Q: Which surface of the target does this binder cover? The target is the E3 ubiquitin-protein ligase ZNRF1: MLGRRNTNFMQLCISGFFILWQGIKCPVCSKFVPPDDVECHLVMCLTKPRIIYNEDVLVEDKGECVICLEELTQGDTIARLPCLCIYHKVCIDAWFKVNRSCPEHPLD

The starting design is a 92-residue minibinder: SPSEGELLIILVDTVVAVRKTIKAGVASKEMEKLLNELEKVRREYRNTPPGEGKEKVAKRMIEILKKLIDLILSLPHVPIKETLKEYKEILN

Backbone model:
Amino acid sequence: MLGRRNTNFMQLCISGFFILWQGIKCPVCSKFVPPDDVECHLVMCLTKPRIIYNEDVLVEDKGECVICLEELTQGDTIARLPCLCIYHKVCIDAWFKVNRSCPEHPLD
Amino acid sequence: SPSEGELLIILVDTVVAVRKTIKAGVASKEMEKLLNELEKVRREYRNTPPGEGKEKVAKRMIEILKKLIDLILSLPHVPIKETLKEYKEILN
Repeated sequence: MLGRRNTNFMQLCISGFFILWQGIKCPVCSKFVPPDDVECHLVMCLTKPRIIYNEDVLVEDKGECVICLEELTQGDTIARLPCLCIYHKVCIDAWFKVNRSCPEHPLD
Repeated sequence: SPSEGELLIILVDTVVAVRKTIKAGVASKEMEKLLNELEKVRREYRNTPPGEGKEKVAKRMIEILKKLIDLILSLPHVPIKETLKEYKEILN
């Protein structure tokens, strides 16, 4: 601690101590992040583009929503993603609280 | 133990991987059985009010997820192998 603006060897030692003791839970994805990954992880989580979907009411049965493992039935409020995947709106909104990608297309 | 968000991520990614394995024709009977069991426990979890009962159902889901991840990892070609290993560590 030889100065506030000094990034010398002593500052690096203190940073290593904080890394060991002060990892955080990511406020975006709720994943625990080791201290040495915090800055990179947060930048990626906060700047990842959001998927914009079209909300609709399903007009015919479409199989199963992979998020809840229940049927997509006529009359359900759904989300149509740009990748053409369909989910219950409630399900994809909950998913987007912890992930920014389509469940079936995690790399976009 | 995993947070609710972590559990949701692990559950959905594992189910997607199992479905891809089934579609490729390389899923074992045990994998299909465990997927069916997971679907039932997932429904029970969703329908259980917050409290000790819901935590017990969550532990049952975690045990099934661990078994499914092990079965996927035993396959020769696993595109998300390192991600699944991380998930298993989170589930412990």

A: It covers a hydrophobic patch formed by the target's Val66, Ile67, Leu69, Trp95, Val98 and Pro103, bordered by the acidic Glu64 and Glu70. The binder's first helix lies across the patch, while its second runs past Leu69 and Glu70. All structures and binding outcomes here are predicted, and none is measured.

Q: With that design as the baseline, what does phenylalanine in place of the binder's Val16 do?

A: Val16, on the first helix, rests against the target's Val66 and Pro103. Predicted affinity decreases sharply. The mutant cannot be placed reliably on the target, perhaps because the ring is too large for a space that fits valine.

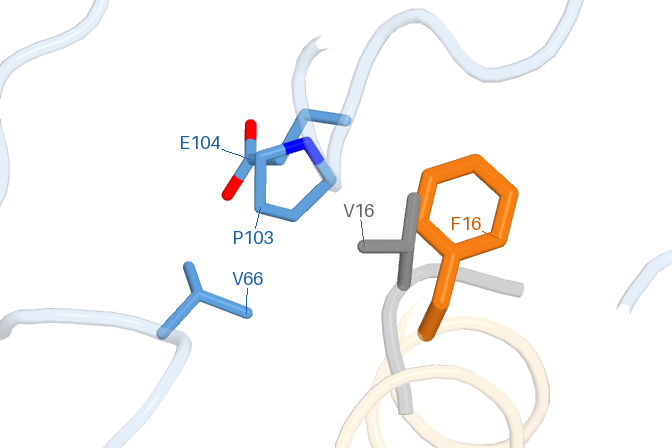
Phenylalanine (orange) in place of Val16 (gray), with the target's Val66, Pro103 and Glu104 in blue. Here and below, any dashes link polar atoms that lie close in one sampled model; a bond that most other predictions lack is treated as absent in the text.

Q: What about valine in place of Leu11 together with glutamine in place of Arg19?

A: Both are on the first helix. Leu11 grazes the target's Ile67, while Arg19 forms a salt bridge with its Glu64 and touches its Val66. The mutant comes out far behind in the prediction, with no dependable binding arrangement. Losing the charge pair is a plausible cause, though the two substitutions are not separated.

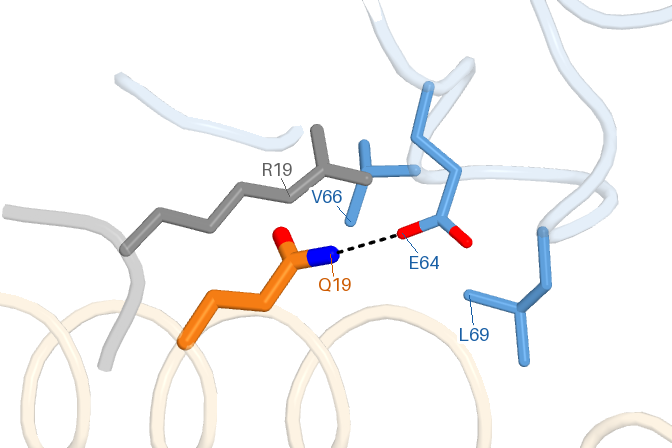
Glutamine in place of Arg19, with the target's Glu64, Val66 and Leu69.

Q: And valine in place of Ile9?

A: Ile9, also on the first helix, contacts the target's Trp95 and Val98. Predicted binding is essentially unchanged. Valine keeps Val98 and trades Trp95 for the target's Ser30, so a smaller branched side chain seems adequate. The baseline keeps isoleucine.

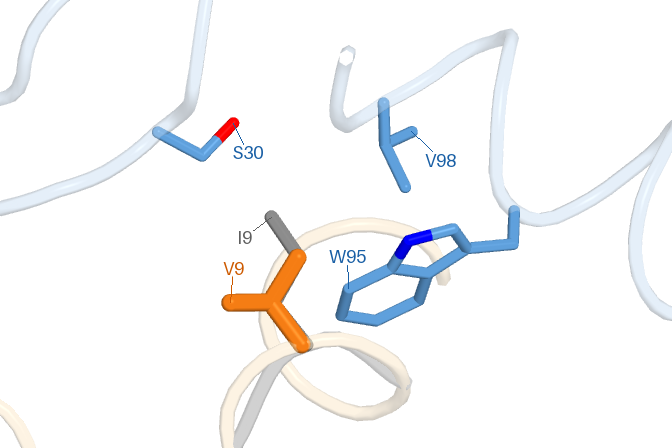
Valine in place of Ile9, with the old binder overlaid on the new pose by the target's Ser30, Trp95 and Val98.

Q: On the second helix, how does lysine in place of Arg43 fare?

A: Arg43 makes a salt bridge with the target's Glu70. The mutant comes out about level in the prediction and is not kept. Lysine touches Glu70 without the bridge, the binder's Arg46 gains contact with the target's Cys68, and the binder's Arg42 loses its hydrogen bond to the target backbone. That salt bridge appears dispensable.

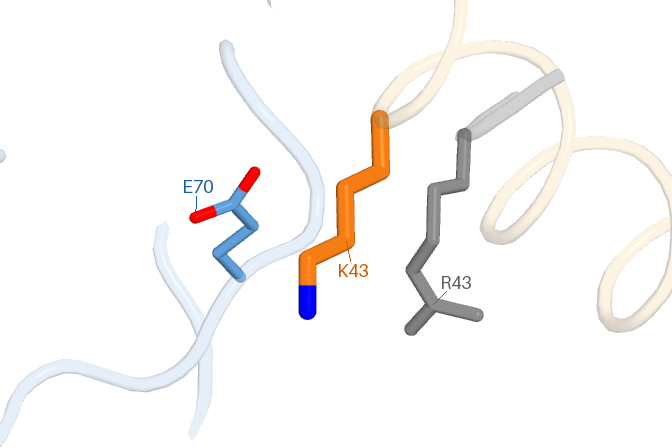
Lysine in place of Arg43, with the target's Glu70.

Q: What happens with phenylalanine in place of Arg42?

A: Arg42 reaches from the second helix to hydrogen-bond with the backbone of the target's Ile67 and lie against its Leu69. The modelled interaction gets much weaker, and no trustworthy complex emerges. A rigid ring probably cannot replace a flexible chain with a polar tip.

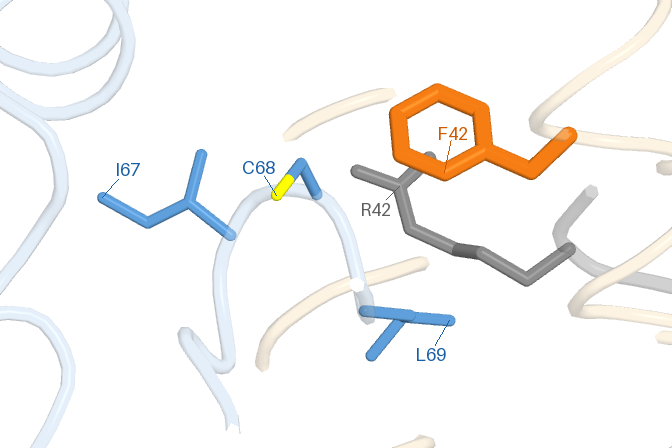
Phenylalanine in place of Arg42, with the target's Ile67, Cys68 and Leu69.

Q: And tryptophan in place of Leu8?

A: Leu8, on the first helix, leans on the target's Trp95. Predicted affinity stays about the same, so leucine remains. The new ring touches the target's Ile67, Ala94 and Trp95 and hydrogen-bonds to the Ile67 backbone, while the binder's Lys20 bonds to the backbone of the target's Glu104. However, the binder's Val12 and Arg19 lose contact with the target's Pro103 and Val66, respectively, so gains and losses may cancel.

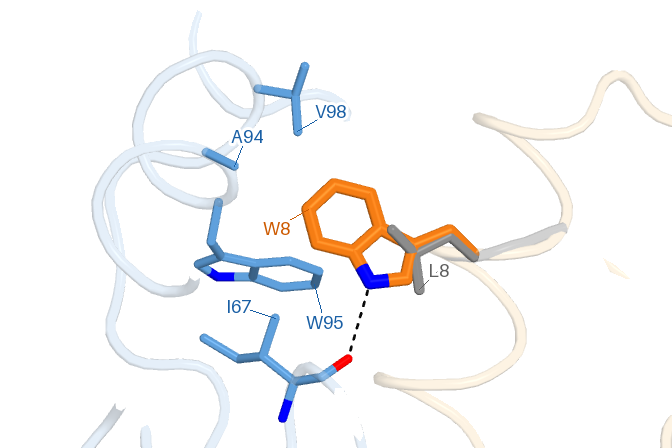
Tryptophan in place of Leu8, with the old binder overlaid on the new pose by the target's Ile67, Ala94, Trp95 and Val98.

Q: What does leucine in place of Arg42 do?

A: It replaces the arginine that meets the target's Ile67 backbone and Leu69. Predicted binding is greatly reduced, and the binder's position becomes uncertain. Leucine is smaller than phenylalanine, which suggests that the trouble goes beyond bulk to the loss of arginine's reach or charged tip.

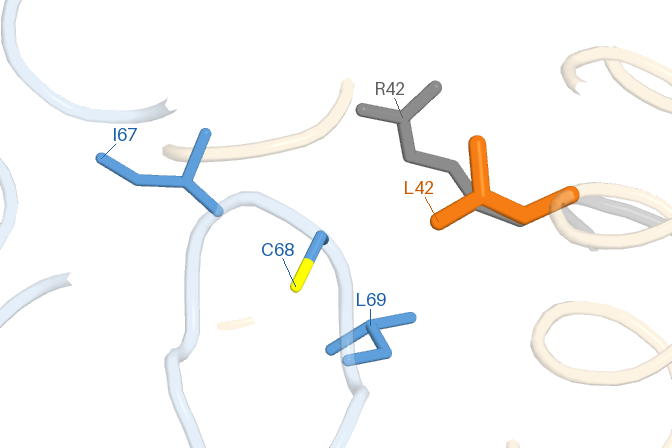
Leucine in place of Arg42, overlaid on the earlier pose by the target's Ile67, Cys68 and Leu69.

Q: How about tyrosine in place of Glu86 with histidine in place of Tyr87?

A: Both sit on the binder's fourth helix, and neither old residue has a consistent target contact. This mutant comes out ahead in the prediction and becomes the baseline. Tyr86 lies against the target's strand residues Lys25 and Phe32, while His87 only brushes its Ser30. The added aromatic contact may widen the interface, but the gain belongs to the pair.

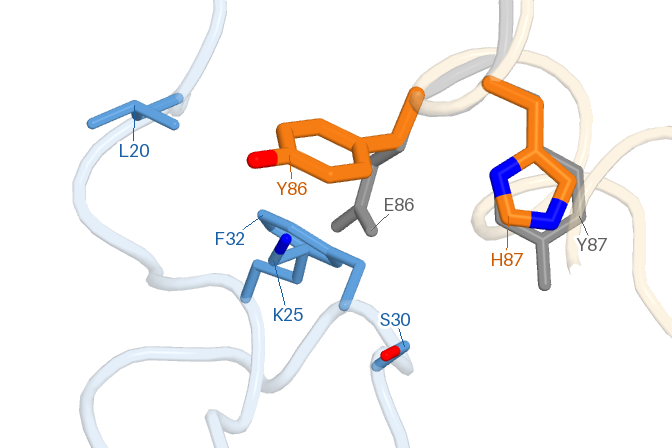
Tyrosine in place of Glu86 and histidine in place of Tyr87, with the old binder overlaid on the new pose by the target's Lys25, Ser30 and Phe32.

Q: From there, what about lysine in place of Val15 with glutamate in place of Tyr86?

A: Val15, on the first helix, nestles against the target's Val66 and Leu69, and Tyr86 against its Lys25 and Phe32. Predicted affinity decreases steeply, leaving no reliable complex. The starting design is modelled on the target with Glu86, so a lysine charge in the hydrophobic patch is a reasonable suspect, though both substitutions may contribute.

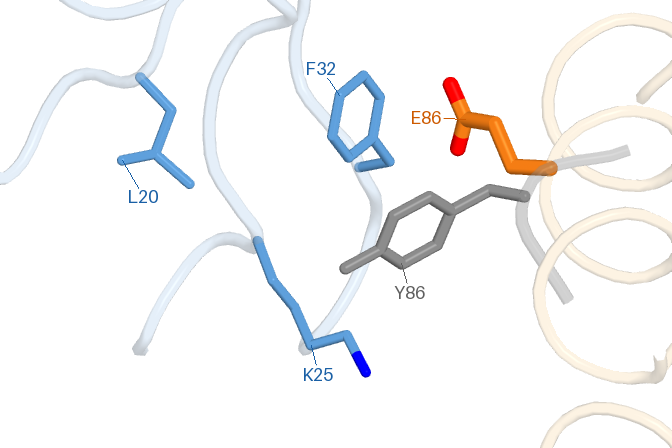
Glutamate in place of Tyr86, with the target's Leu20, Lys25 and Phe32.

Q: And aspartate in place of Ile80?

A: Ile80 sits in a binder loop with no lasting target contact. The modelled interaction gets stronger, and the substitution joins the baseline. Asp80 forms a salt bridge with the target's Lys31, which likely gives the loop an anchor of its own.

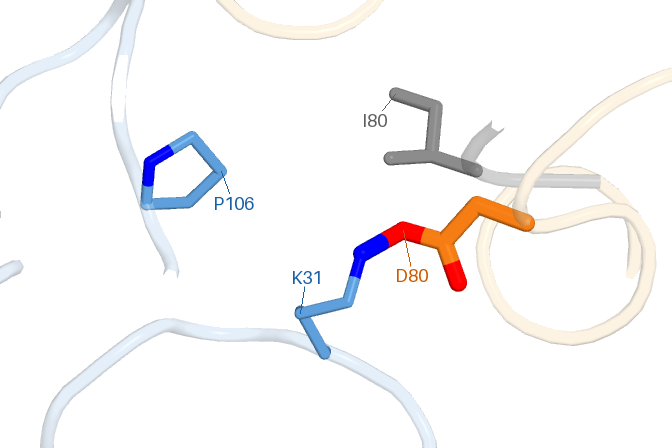
Aspartate in place of Ile80, with the target's Lys31 and Pro106.

Q: What does phenylalanine in place of Leu8 do?

A: Leu8 still touches the target's Trp95. Predicted binding is about the same, and the baseline stands. Phenylalanine reaches the target's Ile67, Ala94, Trp95 and Val98. As with tryptophan, there seems to be room for a ring, but the extra contacts bring no evident advantage.

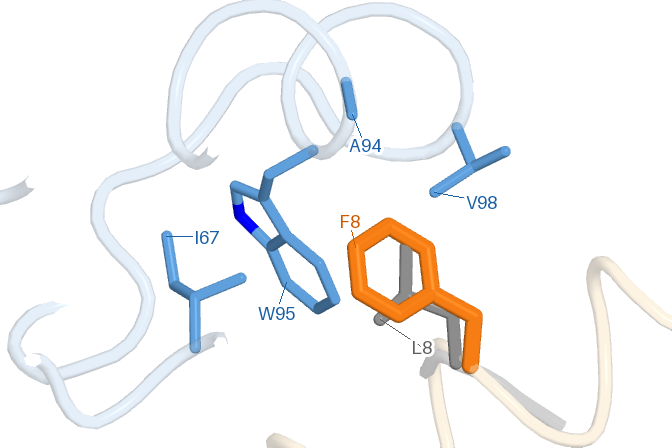
Phenylalanine in place of Leu8, with the target's Ile67, Ala94, Trp95 and Val98.

Q: What about alanine in place of Arg19 with glutamate in place of Asp80?

A: In this baseline, Arg19 rests on the target's Val66 and Asp80 pairs with its Lys31. The mutant falls far behind in the prediction. The binder sits differently, and neither new residue keeps a stable target contact. Either substitution could contribute to that shift.

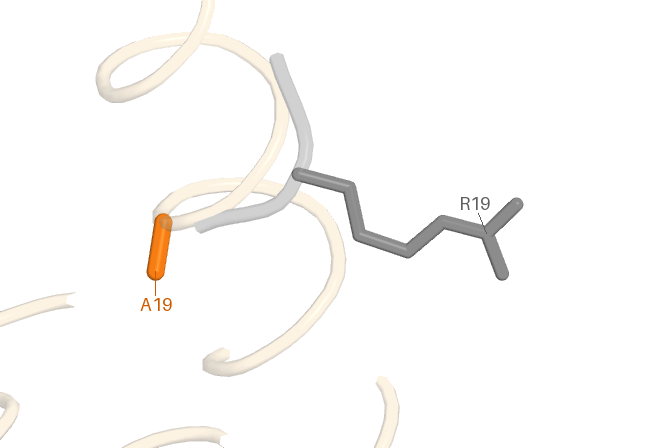
Alanine in place of Arg19, with the old binder overlaid on the new pose and no target residue near enough to draw.

Q: And phenylalanine in place of Arg19, alone?

A: The arginine again starts out against the target's Val66. Predicted binding is severely reduced, with no clear placement for the binder. Every mutant lacking Arg19 so far fares similarly, suggesting that a long, positive side chain suits this spot near the target's Glu64.

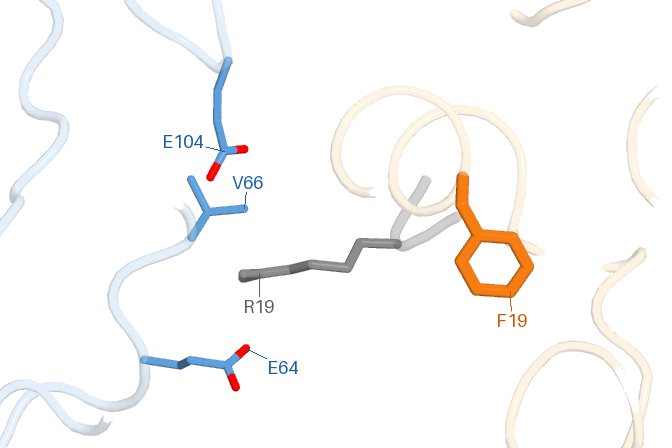
Phenylalanine in place of Arg19, overlaid on the earlier pose by the target's Glu64, Val66 and Glu104.

Q: How does methionine in place of Arg42 fare?

A: Here Arg42 contacts the target's Leu69. The modelled interaction gets far weaker, and the complex is poorly defined. Methionine is long and flexible, yet does no better than phenylalanine or leucine, so arginine's charged, hydrogen-bonding tip is probably what all three lack.

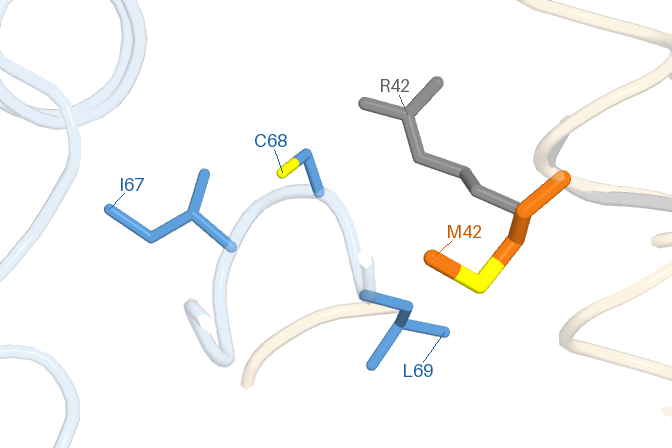
Methionine in place of Arg42, overlaid on the earlier pose by the target's Ile67, Cys68 and Leu69.

Q: What happens with arginine in place of Glu39?

A: Glu39, on the second helix, touches the target's Leu69 and lies near its Glu64, another negative charge. Predicted affinity increases, and this mutant becomes the baseline. Arg39 keeps the Leu69 contact and makes a salt bridge with Glu64, presumably turning repulsion into attraction. The binder's Leu38 also meets Leu69, its Arg42 regains the hydrogen bond to the target's Ile67 backbone, and its Asp80 settles against the target's Lys31.

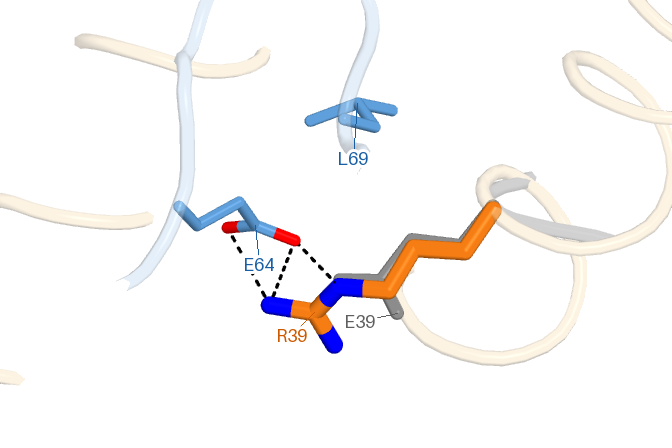
Arginine in place of Glu39, with the target's Glu64 and Leu69.

Q: And aspartate in place of His87?

A: His87 makes only glancing contact with the target's Ser30. The modelled interaction holds roughly steady, and histidine stays. Asp87 does form a salt bridge with the target's Lys25, but the pairing may only repay the cost of taking those charges away from water.

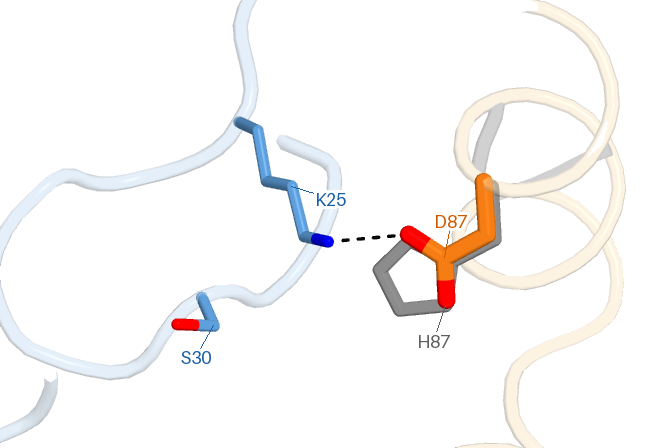
Aspartate in place of His87, with the target's Lys25 and Ser30.

Q: What about glutamate in place of Arg39 with asparagine in place of Tyr86?

A: Arg39 pairs with the target's Glu64 and touches its Leu69, while Tyr86 covers its Lys25 and Phe32. The mutant comes out behind in the prediction. Glu39 still touches Leu69 but again faces a like charge, Asn86 scarcely reaches Lys25, and the binder's Leu38 loses Leu69. Repulsion and lost packing may both play a part.

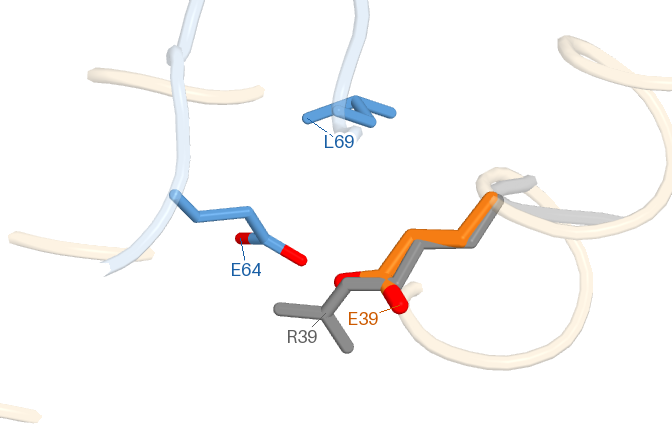
Glutamate in place of Arg39, with the target's Glu64 and Leu69.

Q: And aspartate in place of Leu38?

A: Leu38, on the second helix, sits against the target's Leu69. Predicted binding is reduced, so leucine stays. Aspartate hardly meets Leu69, and a short, charged side chain is probably a poor partner for that hydrophobic surface.

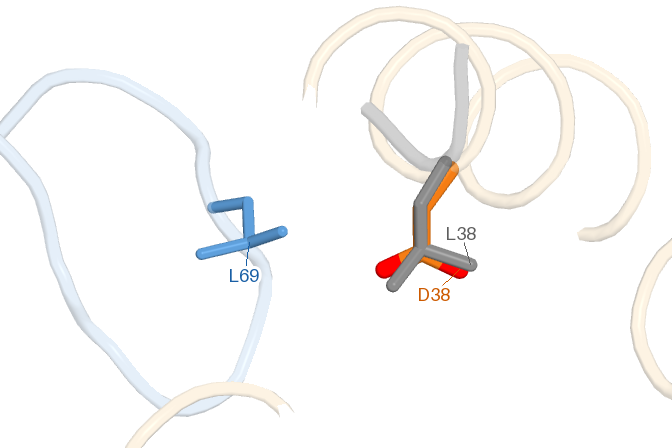
Aspartate in place of Leu38, with the target's Leu69.

Q: Which design ranks highest overall?

A: The one with arginine in place of Glu39, aspartate in place of Ile80, tyrosine in place of Glu86 and histidine in place of Tyr87. It comes out far ahead of the starting design in the prediction, with a confidently modelled interface. Its sequence is: SPSEGELLIILVDTVVAVRKTIKAGVASKEMEKLLNELRKVRREYRNTPPGEGKEKVAKRMIEILKKLIDLILSLPHVPDKETLKYHKEILN

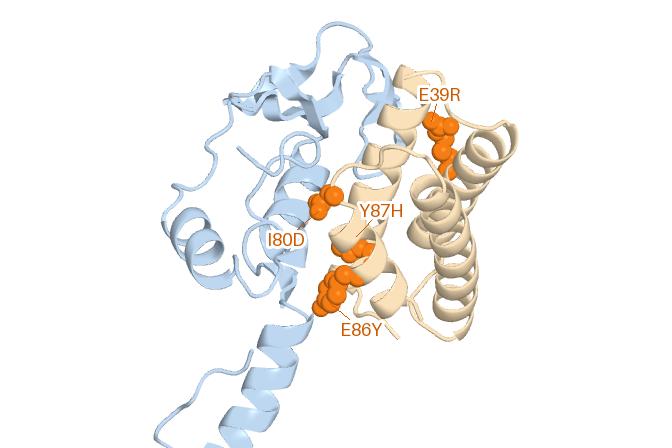
The whole final complex, with the target pale blue, the binder pale orange and the side chains that differ from the start as orange spheres.

Q: So what does this target want from a binder?

A: The predictions favor a hydrophobic face on the first helix, at binder positions 8, 9, 12, 15 and 16, covering the target's patch from Val66 and Leu69 across to Trp95 and Val98. Position 8 accepts aromatic rings and position 9 accepts valine, without gain. Compact valines suit positions 15 and 16, and the binder's Leu38 adds cover for the target's Leu69.

Around that core, they favor complementary charges: arginines at binder positions 19 and 39 for the target's Glu64, positive side chains at 43 and 46 for its Glu70, and aspartate at 80 for its Lys31. Position 42 prefers arginine, which can bond to the target's Ile67 backbone. On the fourth helix, Tyr86 joins Glu82 and Thr83 in extending the interface to the target's Phe32.

They disfavor a bulky ring at binder position 16 or 19, hydrophobic replacements at 42, acidic residues at 38 or 39 and, less certainly, a charge at 15.